The starting design is a 115-residue nanobody that sits against a thioredoxin domain-containing protein from Streptococcus, with the end of its CDR3 loop running alongside one of the target's strands. Every structure and every effect on binding described here comes from computation rather than measurement.

Target sequence: MRPKEKETSMTFEEIVANFIPSSVAEVTSAIASGKDMIVFLGRSSCPYCRRFAPKLAQVATDNQKEVYFVDSENAADAAELAAFRENYQLVTVPALLVSYDQHQRAVCDSSLTPDDILAFLTRE

Starting nanobody: QLQLVESGGGLVQAGGSMRLSCAASRNIESYVMGWHRQAPGKQRELVAKINGGIKAYADSVKGRFTISRDNTKNTVYLQMNSLKVEDTAVYYCAAYDTKKKISYWGQGTQVTVSS

The predicted pose of the binder on its target:
């Protein structure tokens, strides 16, 4: 048993507490109104999301980026979530969607390094 | 970051033609380029894509729409012929970087087909 690894690792829930929880409807509405947004789509049951979220949280914290978290397993959102994923081709989780100046970019790649994440989140 | 700006939309009568343009802020040769559309109350759907010299189309537009690109102008086109009321939608240009796995989307251009 390796108790130090358990003591130093955060749960998915603890990590996403650094983010703003949001429904798909709230994110969609905010994007439509022209709000600049960084959106993380994921779920705690996904090992790739559990590996990705700490990297995202560290980059966002270090660079004062506000990240909205949408839970891909929220049953109340199921229909809107499916439409949202189709609209931006968010085929897998973890997914990042950025909207700046009404232009969106998206990536589904849990293997991004912190430097790759920062580059993706950077406006220019 | 790659930026995409669509143009050429507007109002057109059924049976008419229209050409959309998508201007990219940098060279597009290495991207998979595409057009998607979103009608009111519907999900965004792929219309056409071009990867190198290979083109693909949604069944609903085959034979009526043609995608093309001019790499010297960093521009992608969608030629739309025999337009139907059902083609009414906001049309979005998309670019996919297969190496970085990043997709980019423009702001869209409205196409309205009146009967």
């Amino acid at each position: 048993m390796r108790p130090k690894e358990k003591e130093t690792s955060m749960t998915f829930e603890e990590i996403v507490a650094n983010f703003i929880p949001s429904s798909v409807a709230e994110v969609t509405s905010a994007i439509a109104s022209g709000k600049d947004m960084i959106v993380f789509l994921g779920r705690s049951s996904c090992p790739y999301c559990r590996r990705f979220a700490p990297k995202l949280a560290q980059v966002a914290t270090d660079n004062q980026k506000e990240v909205y978290f949408v839970d891909s397993e929220n049953a109340a959102d199921a229909a809107e979530l499916a439409a949202f994923r189709e609209n931006y081709q968010l085929v897998t989780v973890p997914a990042l969607l950025v909207s700046y100046d009404q232009h969106q970019r998206a990536v589904c790649d849990s293997s991004l390094t912190p430097d790759d994440i920062l580059a993706f989140l950077t406006r220019e | 970051q790659l930026q995409l700006v669509e143009s050429g939309g507007g109002l057109v009568q059924a049976g008419g033609s229209m050409r959309l343009s998508c201007a990219a802020s940098r060279n597009i040769e290495s991207y998979v380029m595409g057009w998607h559309r979103q009608a009111p109350g519907k999900q965004r759907e792929l219309v056409a894509k071009i990867n190198g010299g290979i083109k693909a189309y949604a069944d609903s537009v085959k034979g009526r729409f043609t995608i093309s690109r001019d790499n010297t102008k960093n521009t992608v086109y969608l030629q739309m012929n025999s337009l139907k009321v059902e083609d009414t939608a906001v049309y979005y240009c998309a670019a996919y970087d297969t190496k970085k796995k990043i997709s980019y989307w423009g702001q869209g251009t409205q196409v309205t087909v009146s009967s």

Numbering is sequential along each chain and follows no antibody scheme. The binder's S103 and W105 pair backbone to backbone with the target's A106 and Q104, and S103 makes a further hydrogen bond to the A106 backbone. Around this pairing, binder K101 lies against target D109, binder I102 against target V107 and F120, and binder Y104 against target R105.

The binder's framework also takes part. Its W105 rests on the target's Y88, Q89 and Q104, while its Q43 and R44 meet a target helix at A83, E86 and N87. Its Q1 reaches target R105 and A119, its L4 hydrogen-bonds to target H103, and its Q107 contacts target D101, Q102 and H103. Each trial makes a substitution in the running best and is judged against that design.

Would K55→T strengthen how the binder grips the target? Yes, it is predicted to strengthen binding, and T55 is carried forward. Neither lysine nor threonine at this CDR2 position keeps a steady contact with the target. Elsewhere, binder Q107 gives up its hydrogen bond to target D101 and its packing against Q102, so the contacts do not explain the gain.

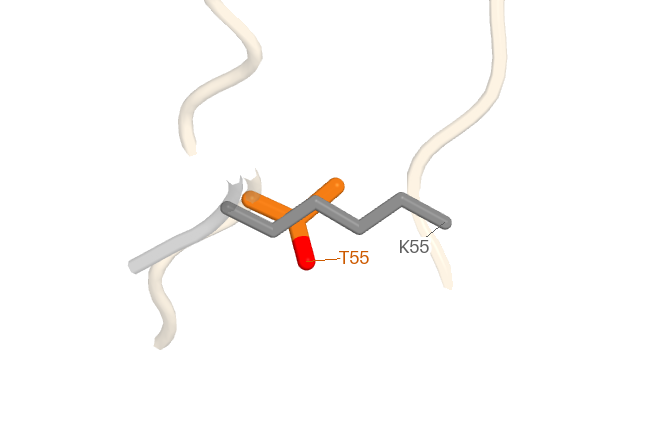
K55→T is shown with the old side chain in gray and the new one in orange; target residues, blue in close-ups, are too distant to appear here. In every panel, a dashed line is a polar contact in that particular model; the text counts only contacts that most of the models share.

Would you expect S103→M to loosen this binder's hold on the target? Yes, the predicted hold loosens greatly, and serine stays. Methionine preserves this CDR3 position's backbone pairing with target A106 and reaches target Q89, but loses serine's additional hydrogen bond to A106. That exchange may be costly in this design, though the contacts alone do not account for so large a drop.

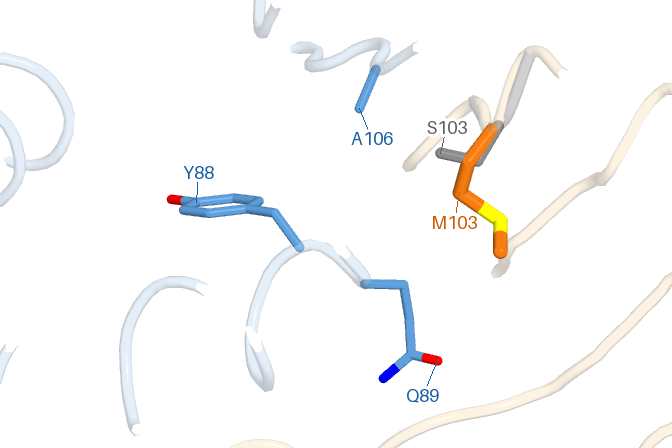
S103→M is shown beside target Y88, Q89 and A106.

Does S103→R compromise recognition of the target? Yes, modelled recognition is severely compromised, and the running best is unchanged. Arginine also keeps the backbone pairing and trades the additional bond to target A106 for contact with target Q89. A long, charged side chain may be hard to accommodate so close to the paired strands.

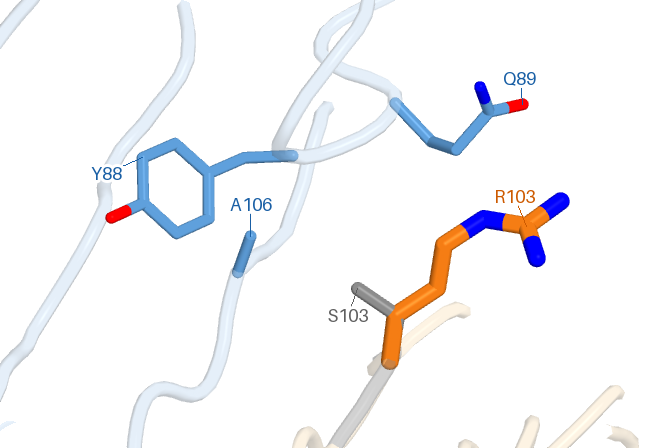
S103→R appears with the target's Y88, Q89 and A106.

True or false: relative to the running best, K101→M would favor binding to the target. False; it is predicted to disfavor binding strongly, so lysine remains. In CDR3, K101 lies against the acidic target residue D109, whereas the methionine variant cannot be placed reliably on the target. Methionine is similar in length but uncharged, which suggests that the positive charge matters.

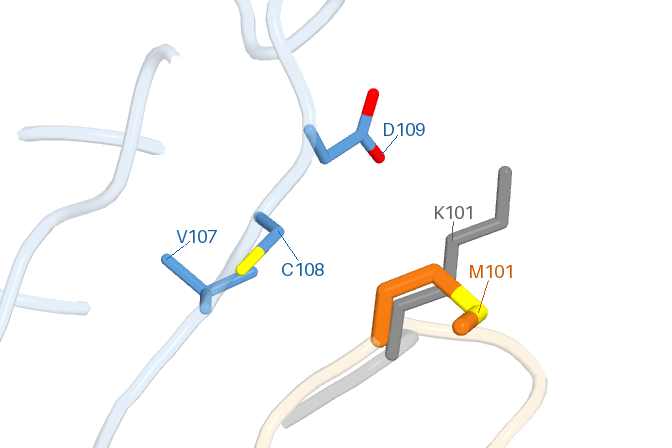
K101→M is laid onto the earlier design's pose, near target V107, C108 and D109.

Would K100→R give the binder a firmer grip? No, predicted binding stays roughly where it was, and the substitution is not kept. Both side chains only graze target V107, as might be expected at a CDR3 position on the rim of the interface. Binder Q107 regains its contact with target Q102, without evident benefit.

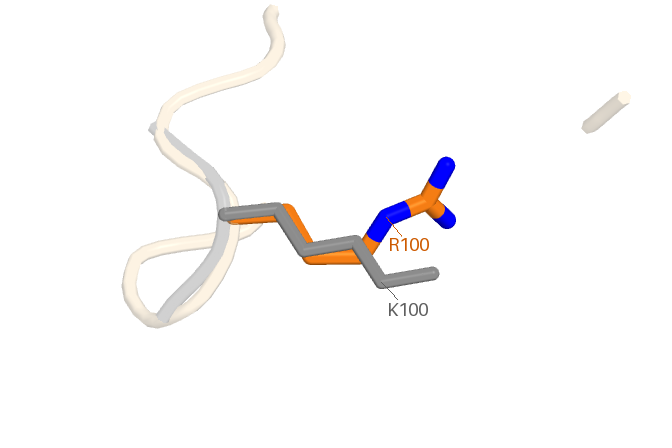
K100→R is shown with no target residue near enough to draw.

Would you expect Y104→D to loosen the binder's hold? Yes, the computed hold loosens, and tyrosine stays. Aspartate at this CDR3 position still lies against target R105 and even forms a salt bridge with it. However, the hydrogen bonds from binder Q1 to target A119 and from binder L4 to target H103 disappear. The broad aromatic ring may support both the arginine and the binder's N-terminus in a way that a charge pair cannot replace.

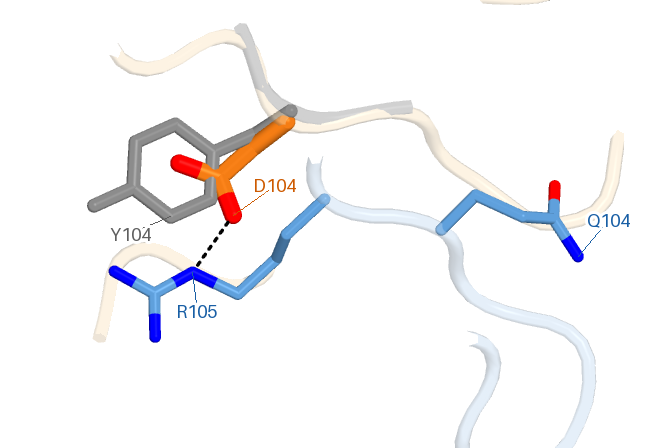
Y104→D is shown next to target Q104 and R105.

Does S103→E compromise recognition of the target? Yes, predicted recognition suffers badly, and serine is retained. Where serine hydrogen-bonds to target A106, the glutamate variant yields no dependable arrangement from which to read contacts. One possibility is that a carboxylate here is partly shielded from water without finding a compensating partner.

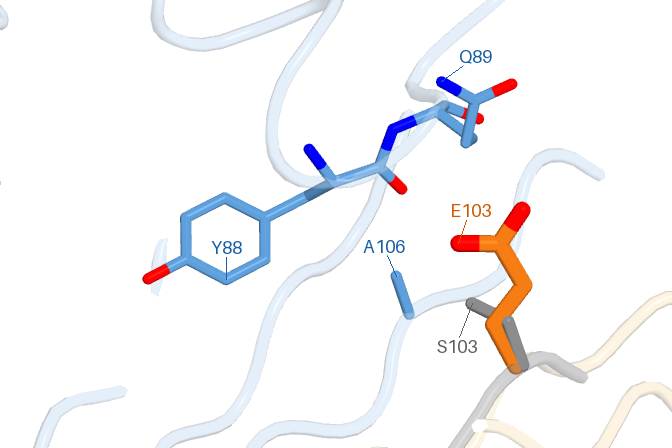
S103→E is overlaid on the earlier design's pose, with target Y88, Q89 and A106.

True or false: compared with the running best, I102→V would favor binding. False; it is expected to disfavor binding, and isoleucine stays. Valine in this CDR3 position still touches target V107 and F120, but the neighboring binder S103 loses its additional hydrogen bond to target A106. With one carbon fewer, valine probably fills this hydrophobic patch less snugly.

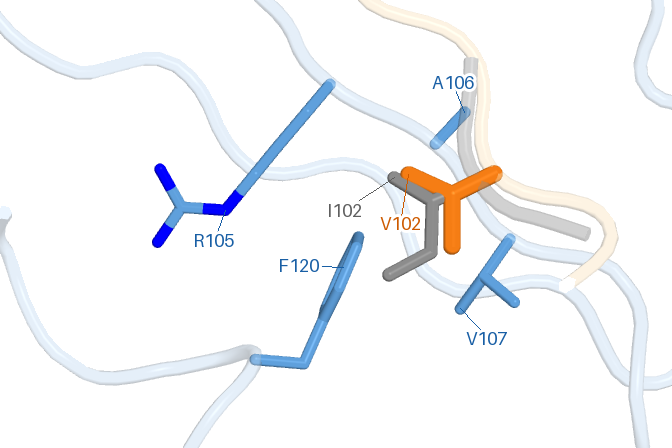
I102→V is shown among target R105, A106, V107 and F120.

Would S103→Y strengthen the binder's grip on the target? No, it weakens the predicted grip and is set aside. Tyrosine keeps the backbone pairing with target A106 and leans on target Q89, while serine's additional hydrogen bond is lost. Binder Q107 also regains target Q102. The setback is milder than with methionine, arginine or glutamate, so bulk alone seems not to determine the cost.

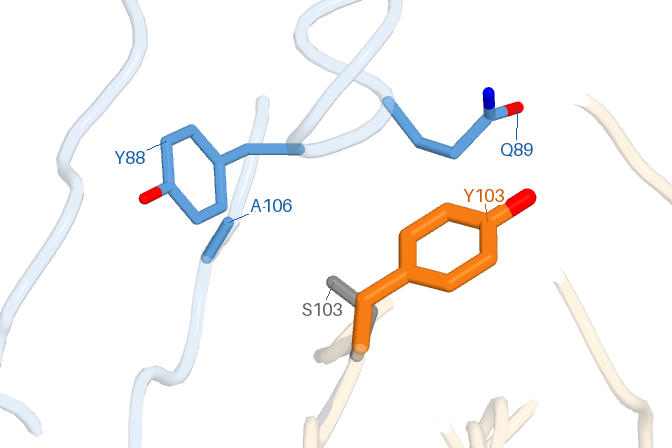
S103→Y appears alongside target Y88, Q89 and A106.

Would you expect K101→R to loosen this binder's hold? No, the modelled hold is about the same, and the running best keeps lysine. Arginine no longer rests on target D109 and only brushes A106, V107 and C108, while binder Q107 picks up target Q102. Set beside the methionine result, this suggests that a positive charge in the area matters more than exact packing against D109.

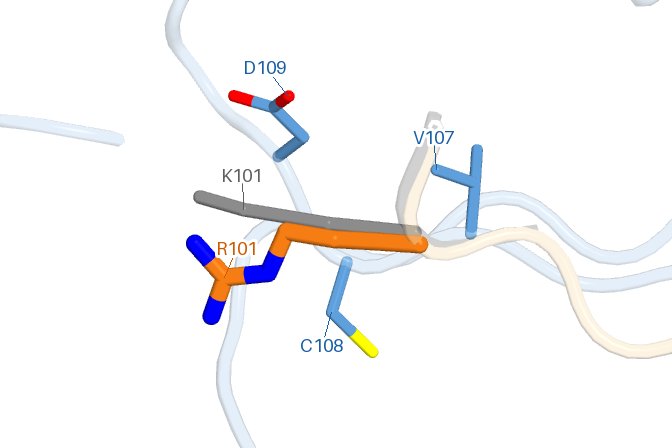
K101→R is shown with target V107, C108 and D109.

Does Y104→T compromise recognition of the target? Yes, recognition is predicted to suffer, so tyrosine remains. Threonine only skims target Q104 and R105, where tyrosine lies against R105, and binder S103 loses its additional bond to target A106. Two small replacements have now fallen short, which points to the value of the ring's broad surface.

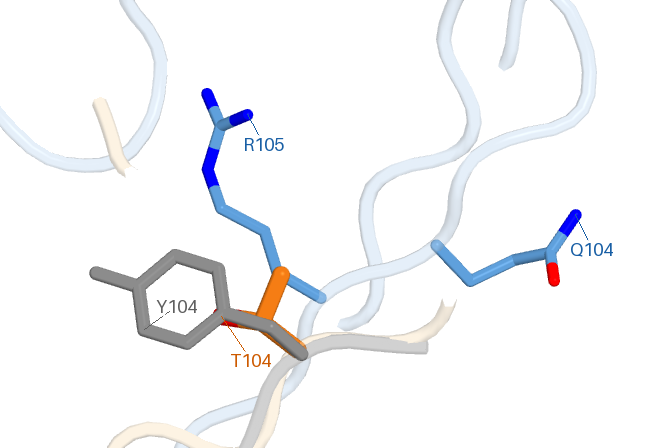
Y104→T appears beside the target's Q104 and R105.

True or false: relative to the running best, A56→E would favor binding to the target. True; predicted binding improves, and E56 joins T55 in the running best. Neither alanine nor glutamate at this CDR2 position makes lasting contact with the target. Binder Q107 regains target Q102, but that also happens in trials that bring no improvement, so the cause remains unclear.

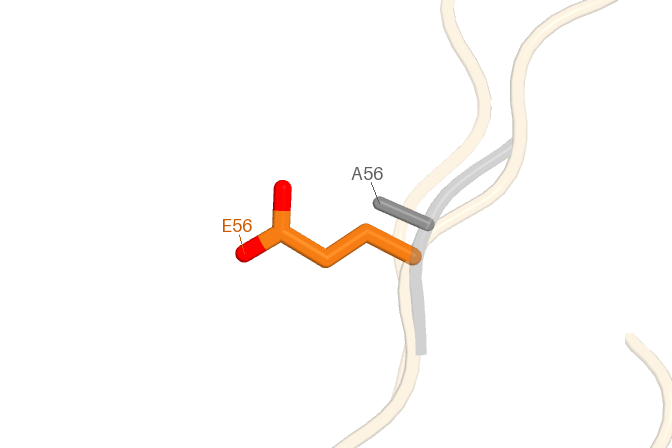
A56→E is shown with no target residue close enough to include.

Would K100→N strengthen how the binder grips the target? No, computed binding stays about level, and lysine is kept. Both residues make only glancing contact with target V107 and D109, so the charge here appears dispensable. Binder S103 loses its additional hydrogen bond to target A106, which suggests that this bond is not decisive on its own.

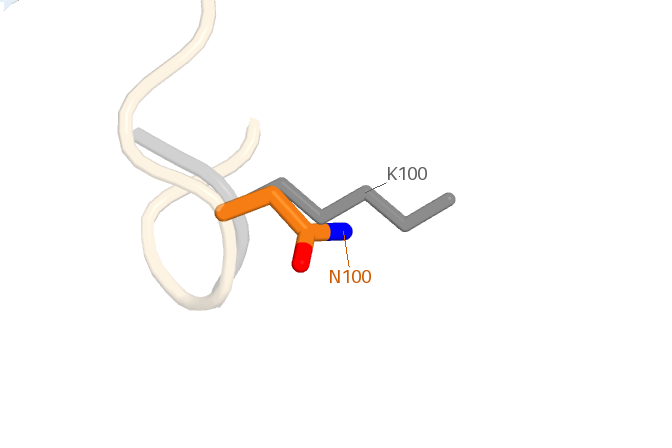
K100→N is shown without target residues, as none lies close enough.

Would you expect S103→E to loosen the hold now that the binder carries E56? Yes, the predicted hold again loosens sharply, and the substitution is dropped. Serine's hydrogen bonds to target A106 once more give way to a complex too uncertain to interpret. The same result in two backgrounds supports the inference that glutamate suits this site poorly.

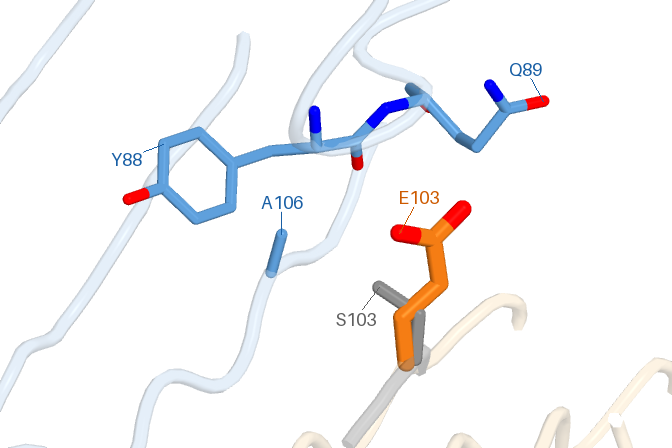
S103→E is placed on the earlier design's pose, beside target Y88, Q89 and A106.

Does K101→G compromise recognition of the target? Yes, modelled recognition is heavily compromised, and lysine stays. The packing against target D109 is gone, leaving only faint contact with target A106, V107 and C108. Like methionine, glycine removes the positive charge, which is the likeliest shared cause. It may also make the loop more flexible.

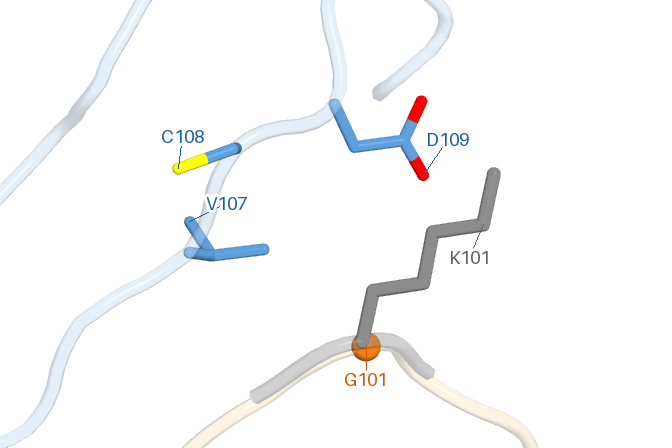
K101→G appears near target V107, C108 and D109.

True or false: in the running best carrying K55→T/A56→E, S103→M would favor binding. True; it is predicted to favor binding, and M103 is carried forward. Methionine keeps the backbone pairing with target A106 and exchanges serine's additional bond for packing against target Q89, just as before. This time binder Q1 also gains a hydrogen bond to the backbone of target T122.

The same substitution fares far worse in the earlier trial, and the two backgrounds differ only by A56→E. Its effect therefore appears to depend on a residue outside the interface, perhaps through a small shift in how the binder sits, although the local contacts do not reveal how.

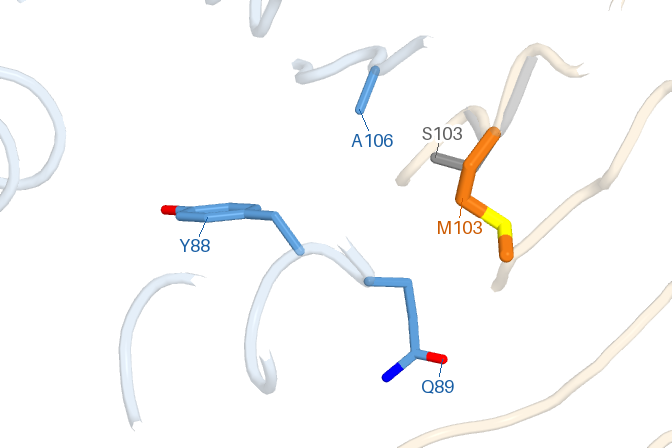
S103→M is shown with the target's Y88, Q89 and A106.

Would K100→I tighten the binder's grip on the target? No, the expected grip weakens, and lysine remains. Isoleucine, like lysine, scarcely reaches target V107, but the adjacent binder K101 loses its packing against target D109. Since arginine and asparagine are tolerated at position 100, a branched hydrophobic side chain may unsettle the loop in a way that polar ones do not.

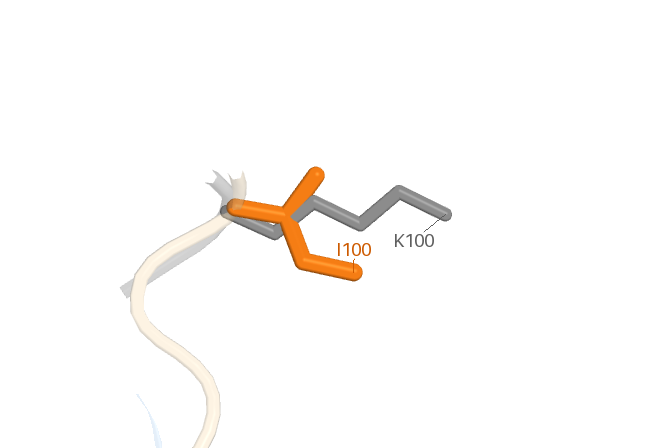
K100→I is shown with no target residue within drawing range.

Would you expect S30→G to loosen this binder's hold on the target? No, the predicted hold is essentially unchanged, and serine is kept. Neither residue at this CDR1 position has a steady contact with the target, which is consistent with the neutral result.

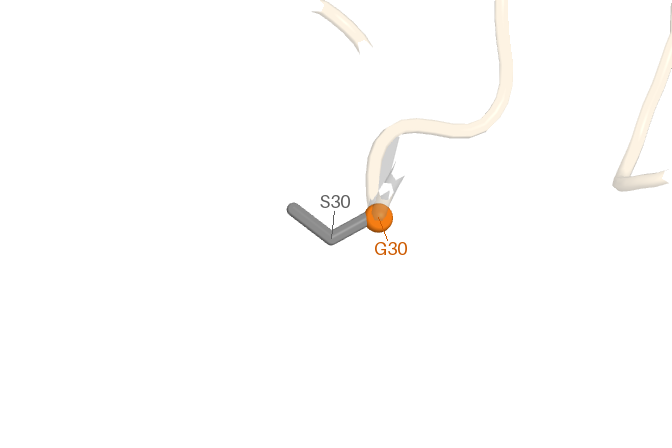
S30→G appears with no target residue near enough to show.

The best design overall carries K55→T/A56→E/S103→M. It is predicted to bind far better than the starting design, and its interface is modelled with confidence.

Final nanobody: QLQLVESGGGLVQAGGSMRLSCAASRNIESYVMGWHRQAPGKQRELVAKINGGITEYADSVKGRFTISRDNTKNTVYLQMNSLKVEDTAVYYCAAYDTKKKIMYWGQGTQVTVSS

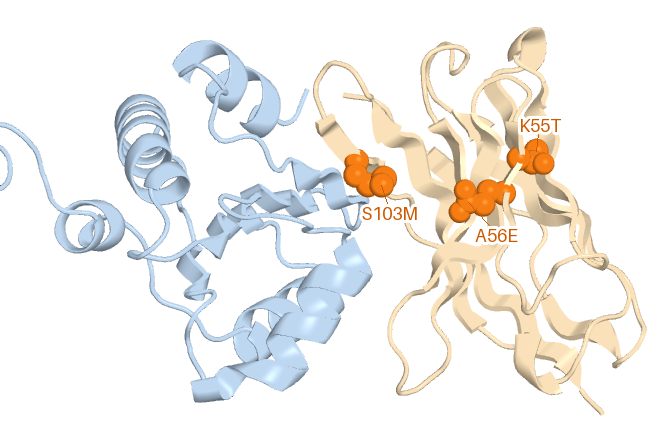
The whole final complex is shown with the target in pale blue, the binder in pale orange and the side chains that differ from the start as orange spheres.

The predictions favor a binder that pairs its backbone with the target's strand, using binder positions 103 and 105 against target A106 and Q104. Beside that pairing, they favor a positive side chain at binder 101 near target D109, isoleucine at binder 102 against target V107 and F120, and tyrosine's ring at binder 104 against target R105. The binder's framework residues Q1, L4, Q43, R44, W105 and Q107 complete the modelled interface, though no trial tests alternatives to them.

Binder position 103 depends on its background. Methionine against target Q89 is preferred when the binder has both T55 and E56, whereas serine is much preferred with T55 alone. Those two CDR2 residues each improve predicted binding without steady contact with the target, so positions away from the interface deserve attention too.

In the binder, the predictions argue against removing the charge at 101, shrinking the side chain at 102 or 104 (even for a salt bridge at 104), and placing glutamate, arginine or tyrosine at 103, the last two tested only without E56. Position 100 accepts the polar side chains tried there but fares worse with isoleucine.